A largely greasy protein surface poses a problem of fit: nonpolar side chains attract one another with little sense of direction, so a binder must use shape and a few polar groups to settle into one position. The site on this bacterial DUF3703 domain-containing protein is such a surface, with helices rich in leucine and other nonpolar residues, interrupted by arginines.

The target sequence is: MATLFLPAVLRPPYYAELAAARAAYLRQEPATAFHHLERAHVLGQRWAFPHTQVHLLMLRHGLRIGSRREVLGQIPRVMLGFLGSLVGRVPIGNTGGANVPAEQPMPIPADLEAWLRLD

The starting design, a three-helix minibinder of 71 residues, is: MFREFRKFIREAVKALPPEKREFVLRDLKEVVREAIRIIRYYEGDEEADEQISFLLDLEEELDEMLEEEEQ

Folding the sequences together gives this model.
């Protein structure tokens, strides 16, 4: 449980990012949508279900924009992200896209860090 | 590659509370099925075909694990 589900305090900002991504797709702004998915990834990566959910959405993004790199890169990220969160081994702050090394920790934006501190 | 992943996924699920295992397995199976559906758009590409084969093996493994939980 501690490794599966997004904590309640993080649910508002996490689902706000997913909603913003959906809105950006409707505006035909896929790069903006992906940025919101990256933020959701930072918020959710420590828990298996939200971590996997974001990678699946990134996989769908890759198909949507016709990016072979993103589609093929997201397959291992979905699987290893699930396992990494279950065992508590995730690169904190990684944005999740195929454009960054999968194992690289990254600085967390200050507004997201403020939310993660409340957890 | 799949044989080591199979070992890890079984160990990770076994570490879950027993009452959560079926739920996790069913969810992961749906994720795998969606991933297969998407990657098939690249069917014919060598890397994609390797990923498809891996995911099909994983789907079969998840089905076996689900059958074990239902006994």
């Amino acid at each position: 449980m501690a490794t599966l589900f997004l904590p309640a305090v993080l649910r508002p900002p996490y689902y706000a990012e997913l909603a913003a991504a959906r809105a950006a797709y409707l505006r035909q702004e896929p790069a903006t949508a992906f940025h919101h998915l990256e933020r959701a990834h930072v918020l959710g990566q420590r828990w298996a279900f939200p971590h996997t959910q974001v990678h699946l959405l990134m996989l769908r993004h890759g198909l949507r924009i016709g990016s072979r790199r993103e589609v093929l890169g997201q397959i291992p990220r979905v699987m290893l992200g699930f396992l990494g969160s279950l065992v508590g081994r995730v690169p904190i702050g990684n944005t999740g896209g195929a454009n960054v090394p999968a194992e690289q920790p990254m600085p967390i934006p200050a507004d997201l860090e403020a939310w993660l501190r409340l957890d | 590659m799949f044989r080591e992943f199979r070992k890890f996924i079984r160990e990770a699920v076994k570490a879950l509370p027993p009452e959560k295992r079926e739920f996790v397995l069913r969810d992961l199976k749906e994720v795998v099925r969606e991933a297969i559906r998407i990657i098939r758009y690249y069917e014919g590409d060598e890397e994609a075909d390797e990923q498809i084969s891996f995911l099909l093996d994983l789907e079969e493994e998840l089905d076996e694990m689900l059958e074990e939980e239902e006994q």

All structures and binding effects described here are computed predictions, with no laboratory measurement behind them. Each mutant is built on the best design so far and compared with it, and its substitutions are kept only if it ranks higher.

## Mutant 1: I38→F

Binder I38, in helix 2, lies against target L59, R60 and L63. In the computational screen, I38→F is predicted to weaken binding greatly. The phenylalanine meets target L63, G66, S67, R68 and V71, the binder shifts, and its I9 loses target F82 and L83. The ring probably cannot fit where isoleucine sits, so the whole interface adjusts.

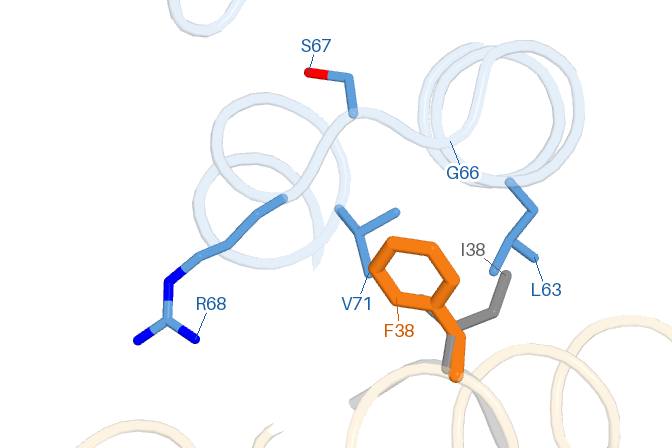
The I38→F site, with the old binder laid onto the new pose, shows the old side chain in gray, the new one in orange and target L63, G66, S67, R68 and V71 in blue. Only one of the repeated predictions is pictured each time, with dashes for its possible hydrogen bonds; the description keeps to bonds found in a majority of the models.

## Mutant 2: Q51→I

Binder Q51, in helix 3, touches target L72 and I75 and hydrogen-bonds to the backbone of that leucine. For the Q51→I variant, predicted binding deteriorates sharply. No reliable bound arrangement emerges. An isoleucine side chain cannot form the hydrogen bond, which suggests that this directional link helps position the binder.

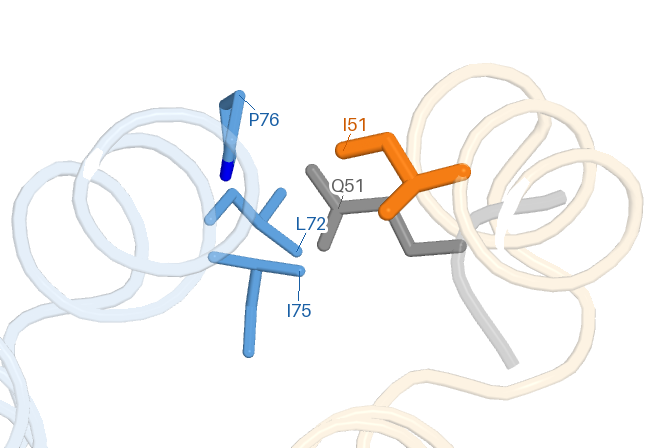
Q51→I is shown beside target L72, I75 and P76.

## Mutant 3: E34→F, A35→K and L55→F

In binder helix 2, E34 touches target L56 and forms a salt bridge with target R60, while A35 grazes target L59 and I75. Binder L55, in helix 3, rests on target I75 and M79. With all three replaced, modelled binding falls far short of the best design so far. The binder's placement becomes uncertain. A lost salt bridge, a buried lysine or crowding by the rings could each be responsible.

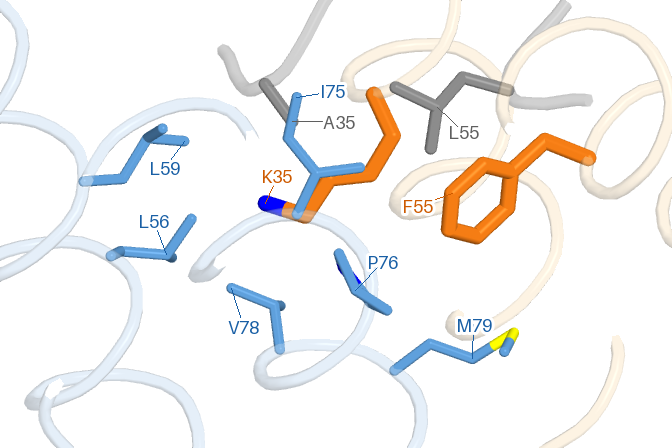
A35→K and L55→F appear among target L56, L59, I75, P76, V78 and M79.

## Mutant 4: F23→Y, E34→W and E47→Y

Binder F23, in helix 2, meets target F5 and F49. Binder E34 pairs with target R60, and binder E47, in helix 3, touches target L72. Together, the substitutions are expected to reduce affinity severely. The complex cannot be modelled with confidence. Trading two acidic residues for bulky rings may suit this arginine-bearing surface poorly, but the individual effects cannot be separated here.

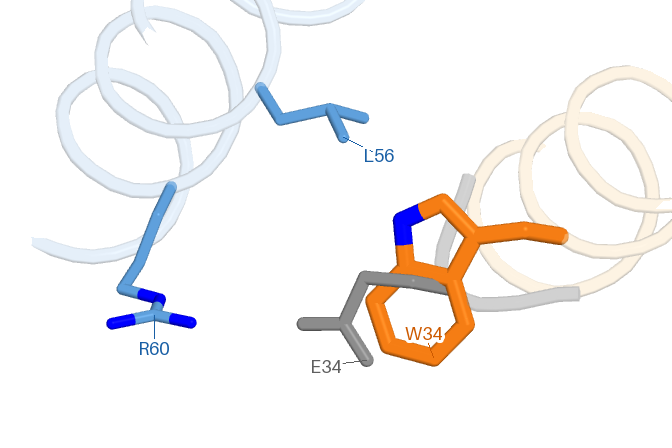
E34→W is drawn with target L56 and R60.

## Mutant 5: E34→L

Here binder E34, which contacts target L56 and R60, changes alone. The screen predicts much weaker binding for E34→L. No dependable binding position is found. Leucine could offer nonpolar contact but cannot pair with arginine, so the lost charge is a likely cause. Losing E34 may also have contributed to the previous two results.

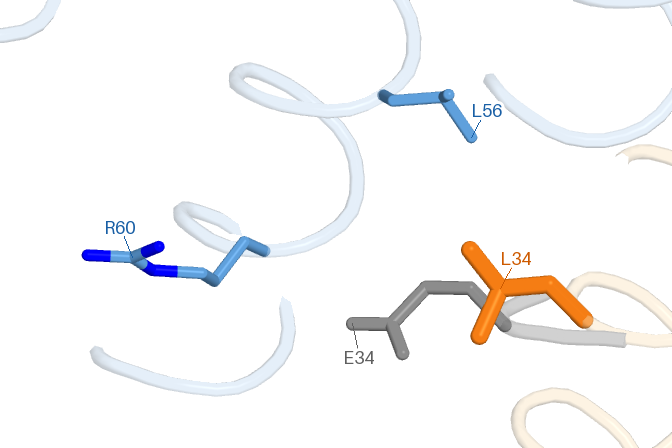
E34→L is shown near target L56 and R60.

## Mutant 6: K20→M, E34→S and D45→Y

Binder K20, in helix 2, touches target M1, while binder E34 and the loop residue D45 form salt bridges with target R60 and R68, respectively. For this variant, computed binding deteriorates greatly. The binder has no well-defined placement. Removing both bridges plausibly costs it its orientation, although the change at position 34 might be enough.

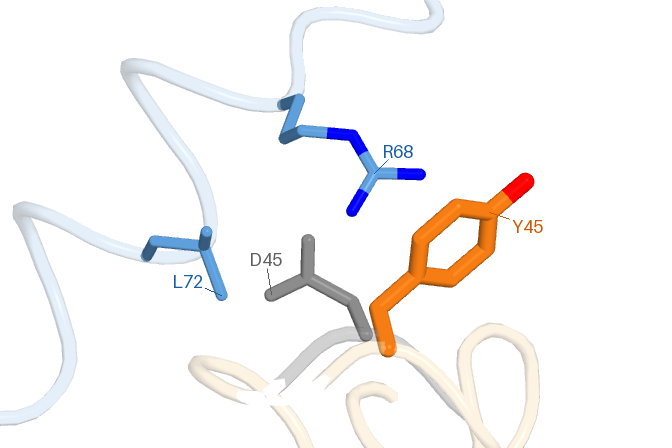
D45→Y appears with target R68 and L72, with the variant laid onto the earlier design's pose.

## Mutant 7: I39→A

Binder I39, in helix 2, presses against target L72 and I75. The I39→A variant's predicted binding outperforms the best design so far, and the substitution is kept. Alanine only brushes target I75, but binder I38 now reaches target V71 and binder A48 reaches target L72. The smaller side chain probably lets its neighbours settle closer, repaying the contact it gives up.

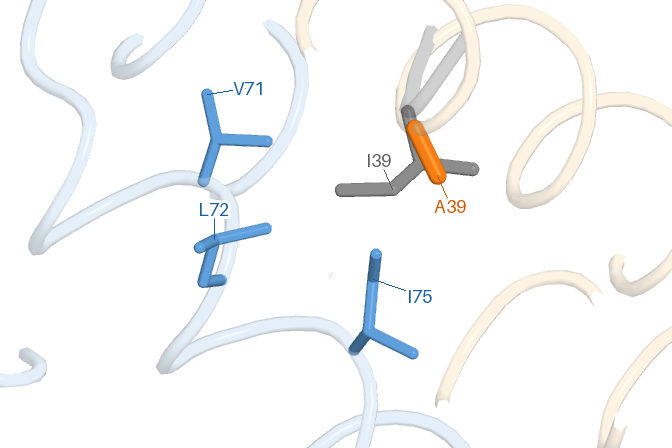
I39→A is shown with target V71, L72 and I75.

## Mutant 8: P17→V

Binder P17 sits in the loop between helices 1 and 2, without persistent target contact. The P17→V substitution greatly reduces predicted affinity. Valine makes no lasting contact either, and binder A48 loses target L72. The contacts do not explain so large an effect; perhaps proline's rigid ring helps hold the loop in shape.

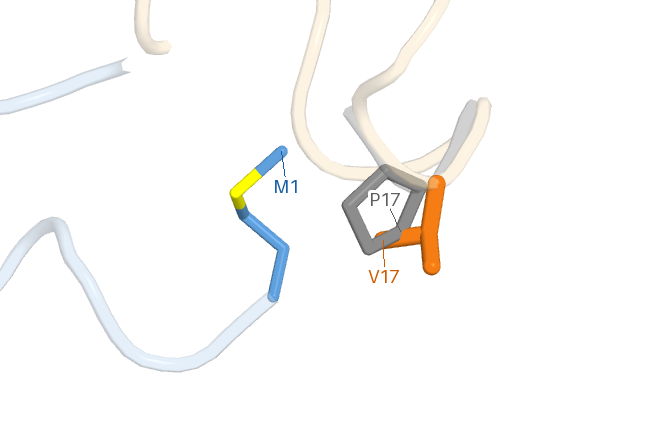
P17→V is drawn with target M1.

## Mutant 9: F8→A

Binder F8, in helix 1, lies against target L83. In the screen, F8→A is predicted to strengthen binding, and it joins I39→A in the best design so far. Alanine still touches target L83, while binder F5, L16 and P17 gain contacts with target L80, L86 and M1, respectively. Again, removing bulk appears to allow a closer fit.

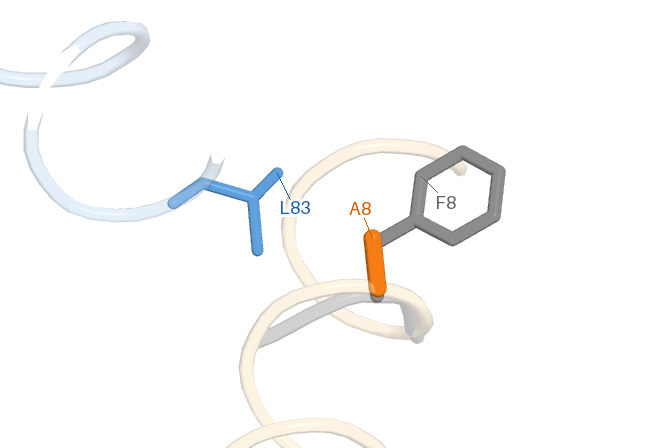
F8→A is shown beside target L83.

## Mutant 10: F5→Y, V31→D and E43→D

Binder F5, in helix 1, covers target M79, L80 and L83. Binder V31, in helix 2, touches target T52, and the binder's loop residue E43 has no regular partner. For this variant, predicted binding deteriorates. Tyrosine keeps the ring's contacts and hydrogen-bonds to the backbone of target M79, D31 meets target T52 and L56, and D43 stays free. Binder I9, P17 and I38 lose contacts. Placing aspartate against a leucine may be the cost, since charged groups give up water reluctantly.

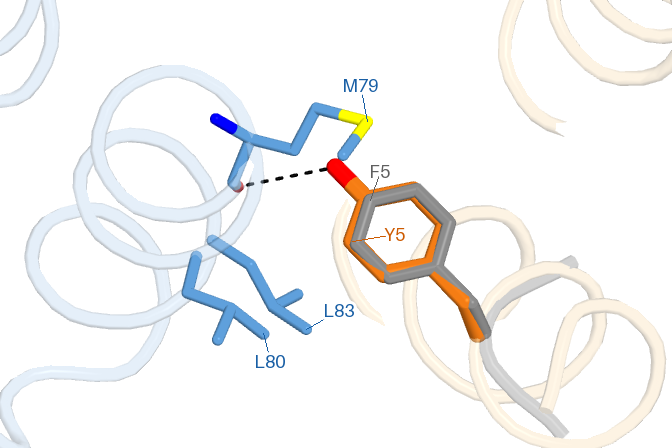
F5→Y appears with target M79, L80 and L83.

## Mutant 11: E47→Y

In the best design so far, binder E47 touches target L72 and also forms a salt bridge with target R68. The E47→Y variant's modelled binding underperforms that design by a wide margin. No convincing complex emerges. Tyrosine removes the charge and adds a large ring, and either could unsettle this region.

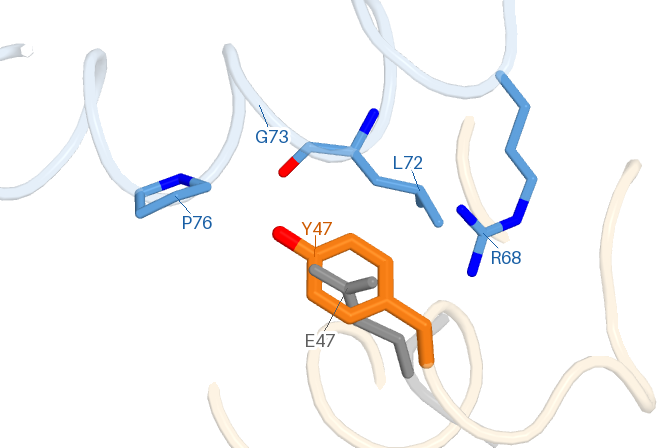
E47→Y is shown with target R68, L72, G73 and P76, with the variant laid onto the earlier design's pose.

## Mutant 12: V32→W

Binder V32, in helix 2, contacts target M79. The V32→W substitution is expected to reduce affinity. Tryptophan retains that contact and binder F54 also reaches the methionine, but binder L16 and P17 lose target L86 and M1. Extra bulk here may lever the loop away.

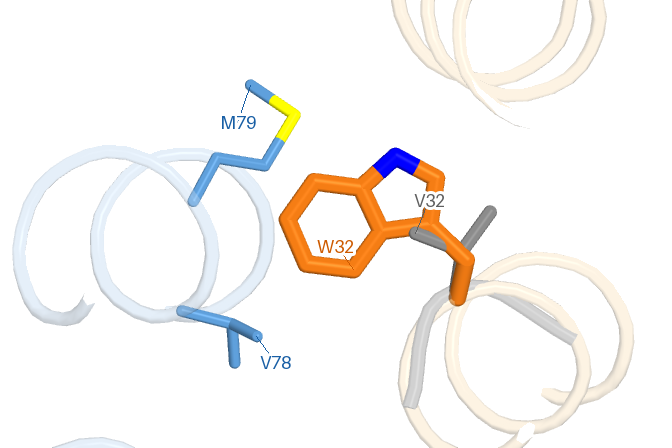
V32→W is drawn beside target V78 and M79.

## Mutant 13: V32→I, Y42→F and Q51→E

Binder V32 touches target M79. Binder Y42, in helix 2, lies against target R68 and V71 and hydrogen-bonds to the arginine's backbone, as binder Q51 does to the backbone of target L72. The screen predicts far weaker binding for this combination. The bound geometry is uncertain. Neither phenylalanine nor charged glutamate has a side-chain hydrogen-bond donor, so lost backbone links are a plausible, though unisolated, cause.

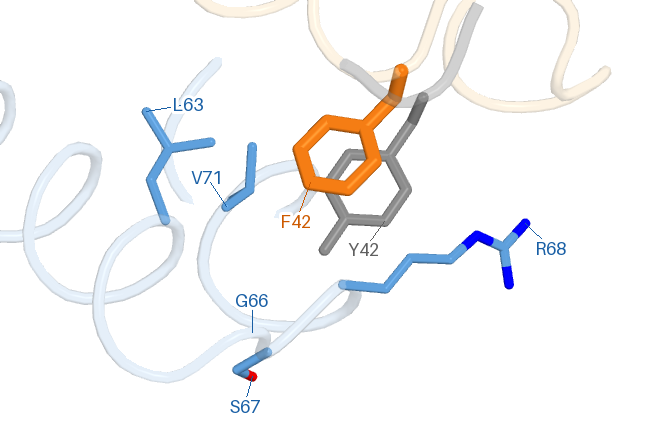
Y42→F appears among target L63, G66, S67, R68 and V71.

## Mutant 14: A12→L, L28→Y and E47→F

Binder A12, in helix 1, touches target L86, and binder L28, in helix 2, touches target F82. Binder E47 engages target R68 and L72. For this variant, computed binding deteriorates steeply. Leucine spreads over target L83, L86 and V87, tyrosine keeps target F82, and phenylalanine keeps target L72 without the salt bridge. Binder Y42 and F54 gain contacts, while binder F5, I9 and L16 lose some. The larger side chains may collectively disturb the seating of helix 1.

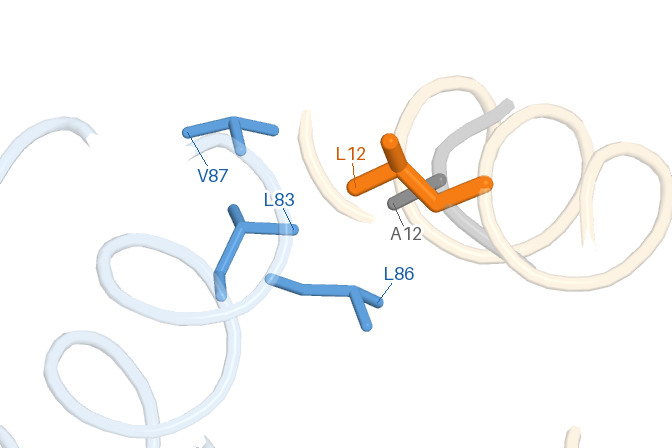
A12→L is shown with target L83, L86 and V87.

## Mutant 15: F5→Y, L16→A and D27→N

Binder F5 rests on target M79, L80 and L83, the loop residue L16 on target L4 and L86, and D27, in helix 2, on target F49. This variant's predicted binding roughly parallels the best design so far, which stays in place. Tyrosine again adds a hydrogen bond to the backbone of target M79, and asparagine keeps target F49. Alanine makes no lasting contact, and binder I9 loses target L83. Gains and losses may cancel, and F5→Y now seems a less likely cause of the decline in mutant 10.

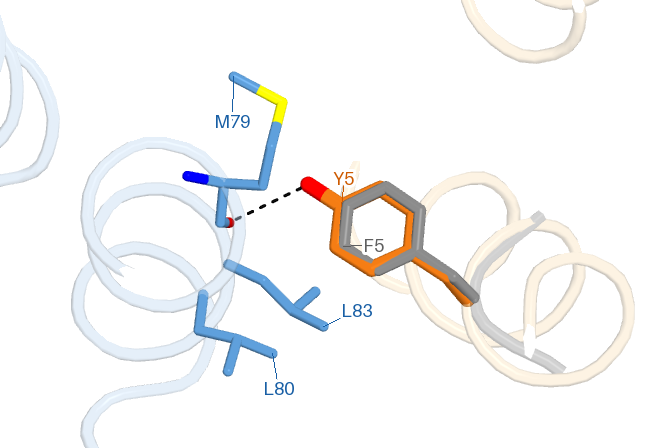
F5→Y is drawn against target M79, L80 and L83.

## Mutant 16: F23→E

Binder F23 nestles against the aromatic rings of target F5 and F49. The F23→E substitution reduces modelled affinity. Glutamate holds neither ring, and binder I9 and P17 lose target L83 and M1. Either the added charge or the missing ring could explain this.

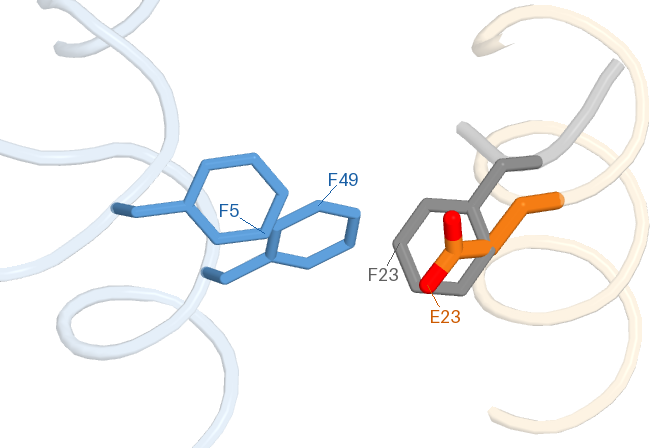
F23→E appears beside target F5 and F49.

## Mutant 17: F23→Q

The same binder residue, packed against target F5 and F49, now becomes uncharged glutamine. In the screen, F23→Q is predicted to weaken binding. Both aromatic contacts disappear, and binder L16 loses target L86. Since charged and neutral replacements both fare worse, lost nonpolar packing is the likelier explanation.

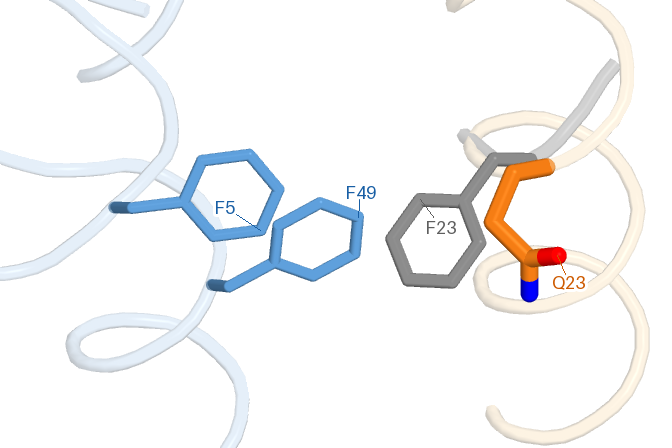
F23→Q is shown with target F5 and F49.

## Mutant 18: M1→G, A35→L and E47→I

Binder M1, at the chain's start, has no stable target contact. Binder A35 skims target L59 and I75, and binder E47 engages target R68 and L72. For this variant, predicted binding improves, and all three substitutions are kept. Leucine reaches target I75, V78 and M79, isoleucine retains target L72 without the salt bridge, and glycine remains free. Binder L28 and Y42 gain target M79 and L72, while binder I9, F23 and D27 lose target L83, F5 and F49, respectively. Filling spare room at position 35 may help, though no substitution is tested alone. The salt bridge at position 47 appears dispensable in this setting.

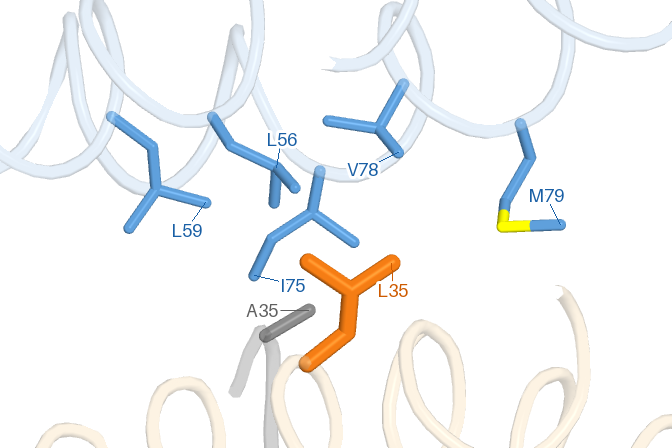
A35→L is drawn among target L56, L59, I75, V78 and M79.

## What the predictions favor

The best design overall is mutant 18, which carries M1→G, F8→A, A35→L, I39→A and E47→I. Its interface is modelled confidently, and it is predicted to bind far better than the starting design.

Its sequence is: GFREFRKAIREAVKALPPEKREFVLRDLKEVVRELIRIARYYEGDEIADEQISFLLDLEEELDEMLEEEEQ

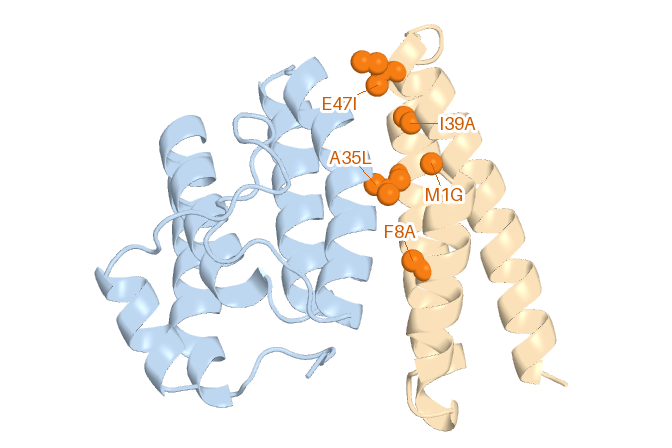
The whole final complex shows the target in pale blue, the binder in pale orange and the side chains that differ from the start as orange spheres.

The predictions favor a closely fitted nonpolar face. Aliphatic binder residues L28, V32, L35, L55 and L58 gather around target M79, while binder V31 and I38 cover target T52, L56, L59 and L63. Aromatic rings suit binder position 5, against target M79, L80 and L83, and position 23, against target F49. Small alanines are preferred at binder positions 8 and 39.

They also favor keeping the polar groups that probably orient this face: binder Q51 at the backbone of target L72, and binder Y42 and D45 at target R68, although the latter two are changed only in combinations. Binder E34 and P17 are worth retaining too, even though neither makes a steady contact in the final model.

The predictions argue against large rings at binder positions 32, 38 and 47, polar replacements for the ring at 23 and, less certainly, charges at 31 and 35. This target appears to accept extra nonpolar bulk where there is room for it, provided the binder's polar anchors stay in place.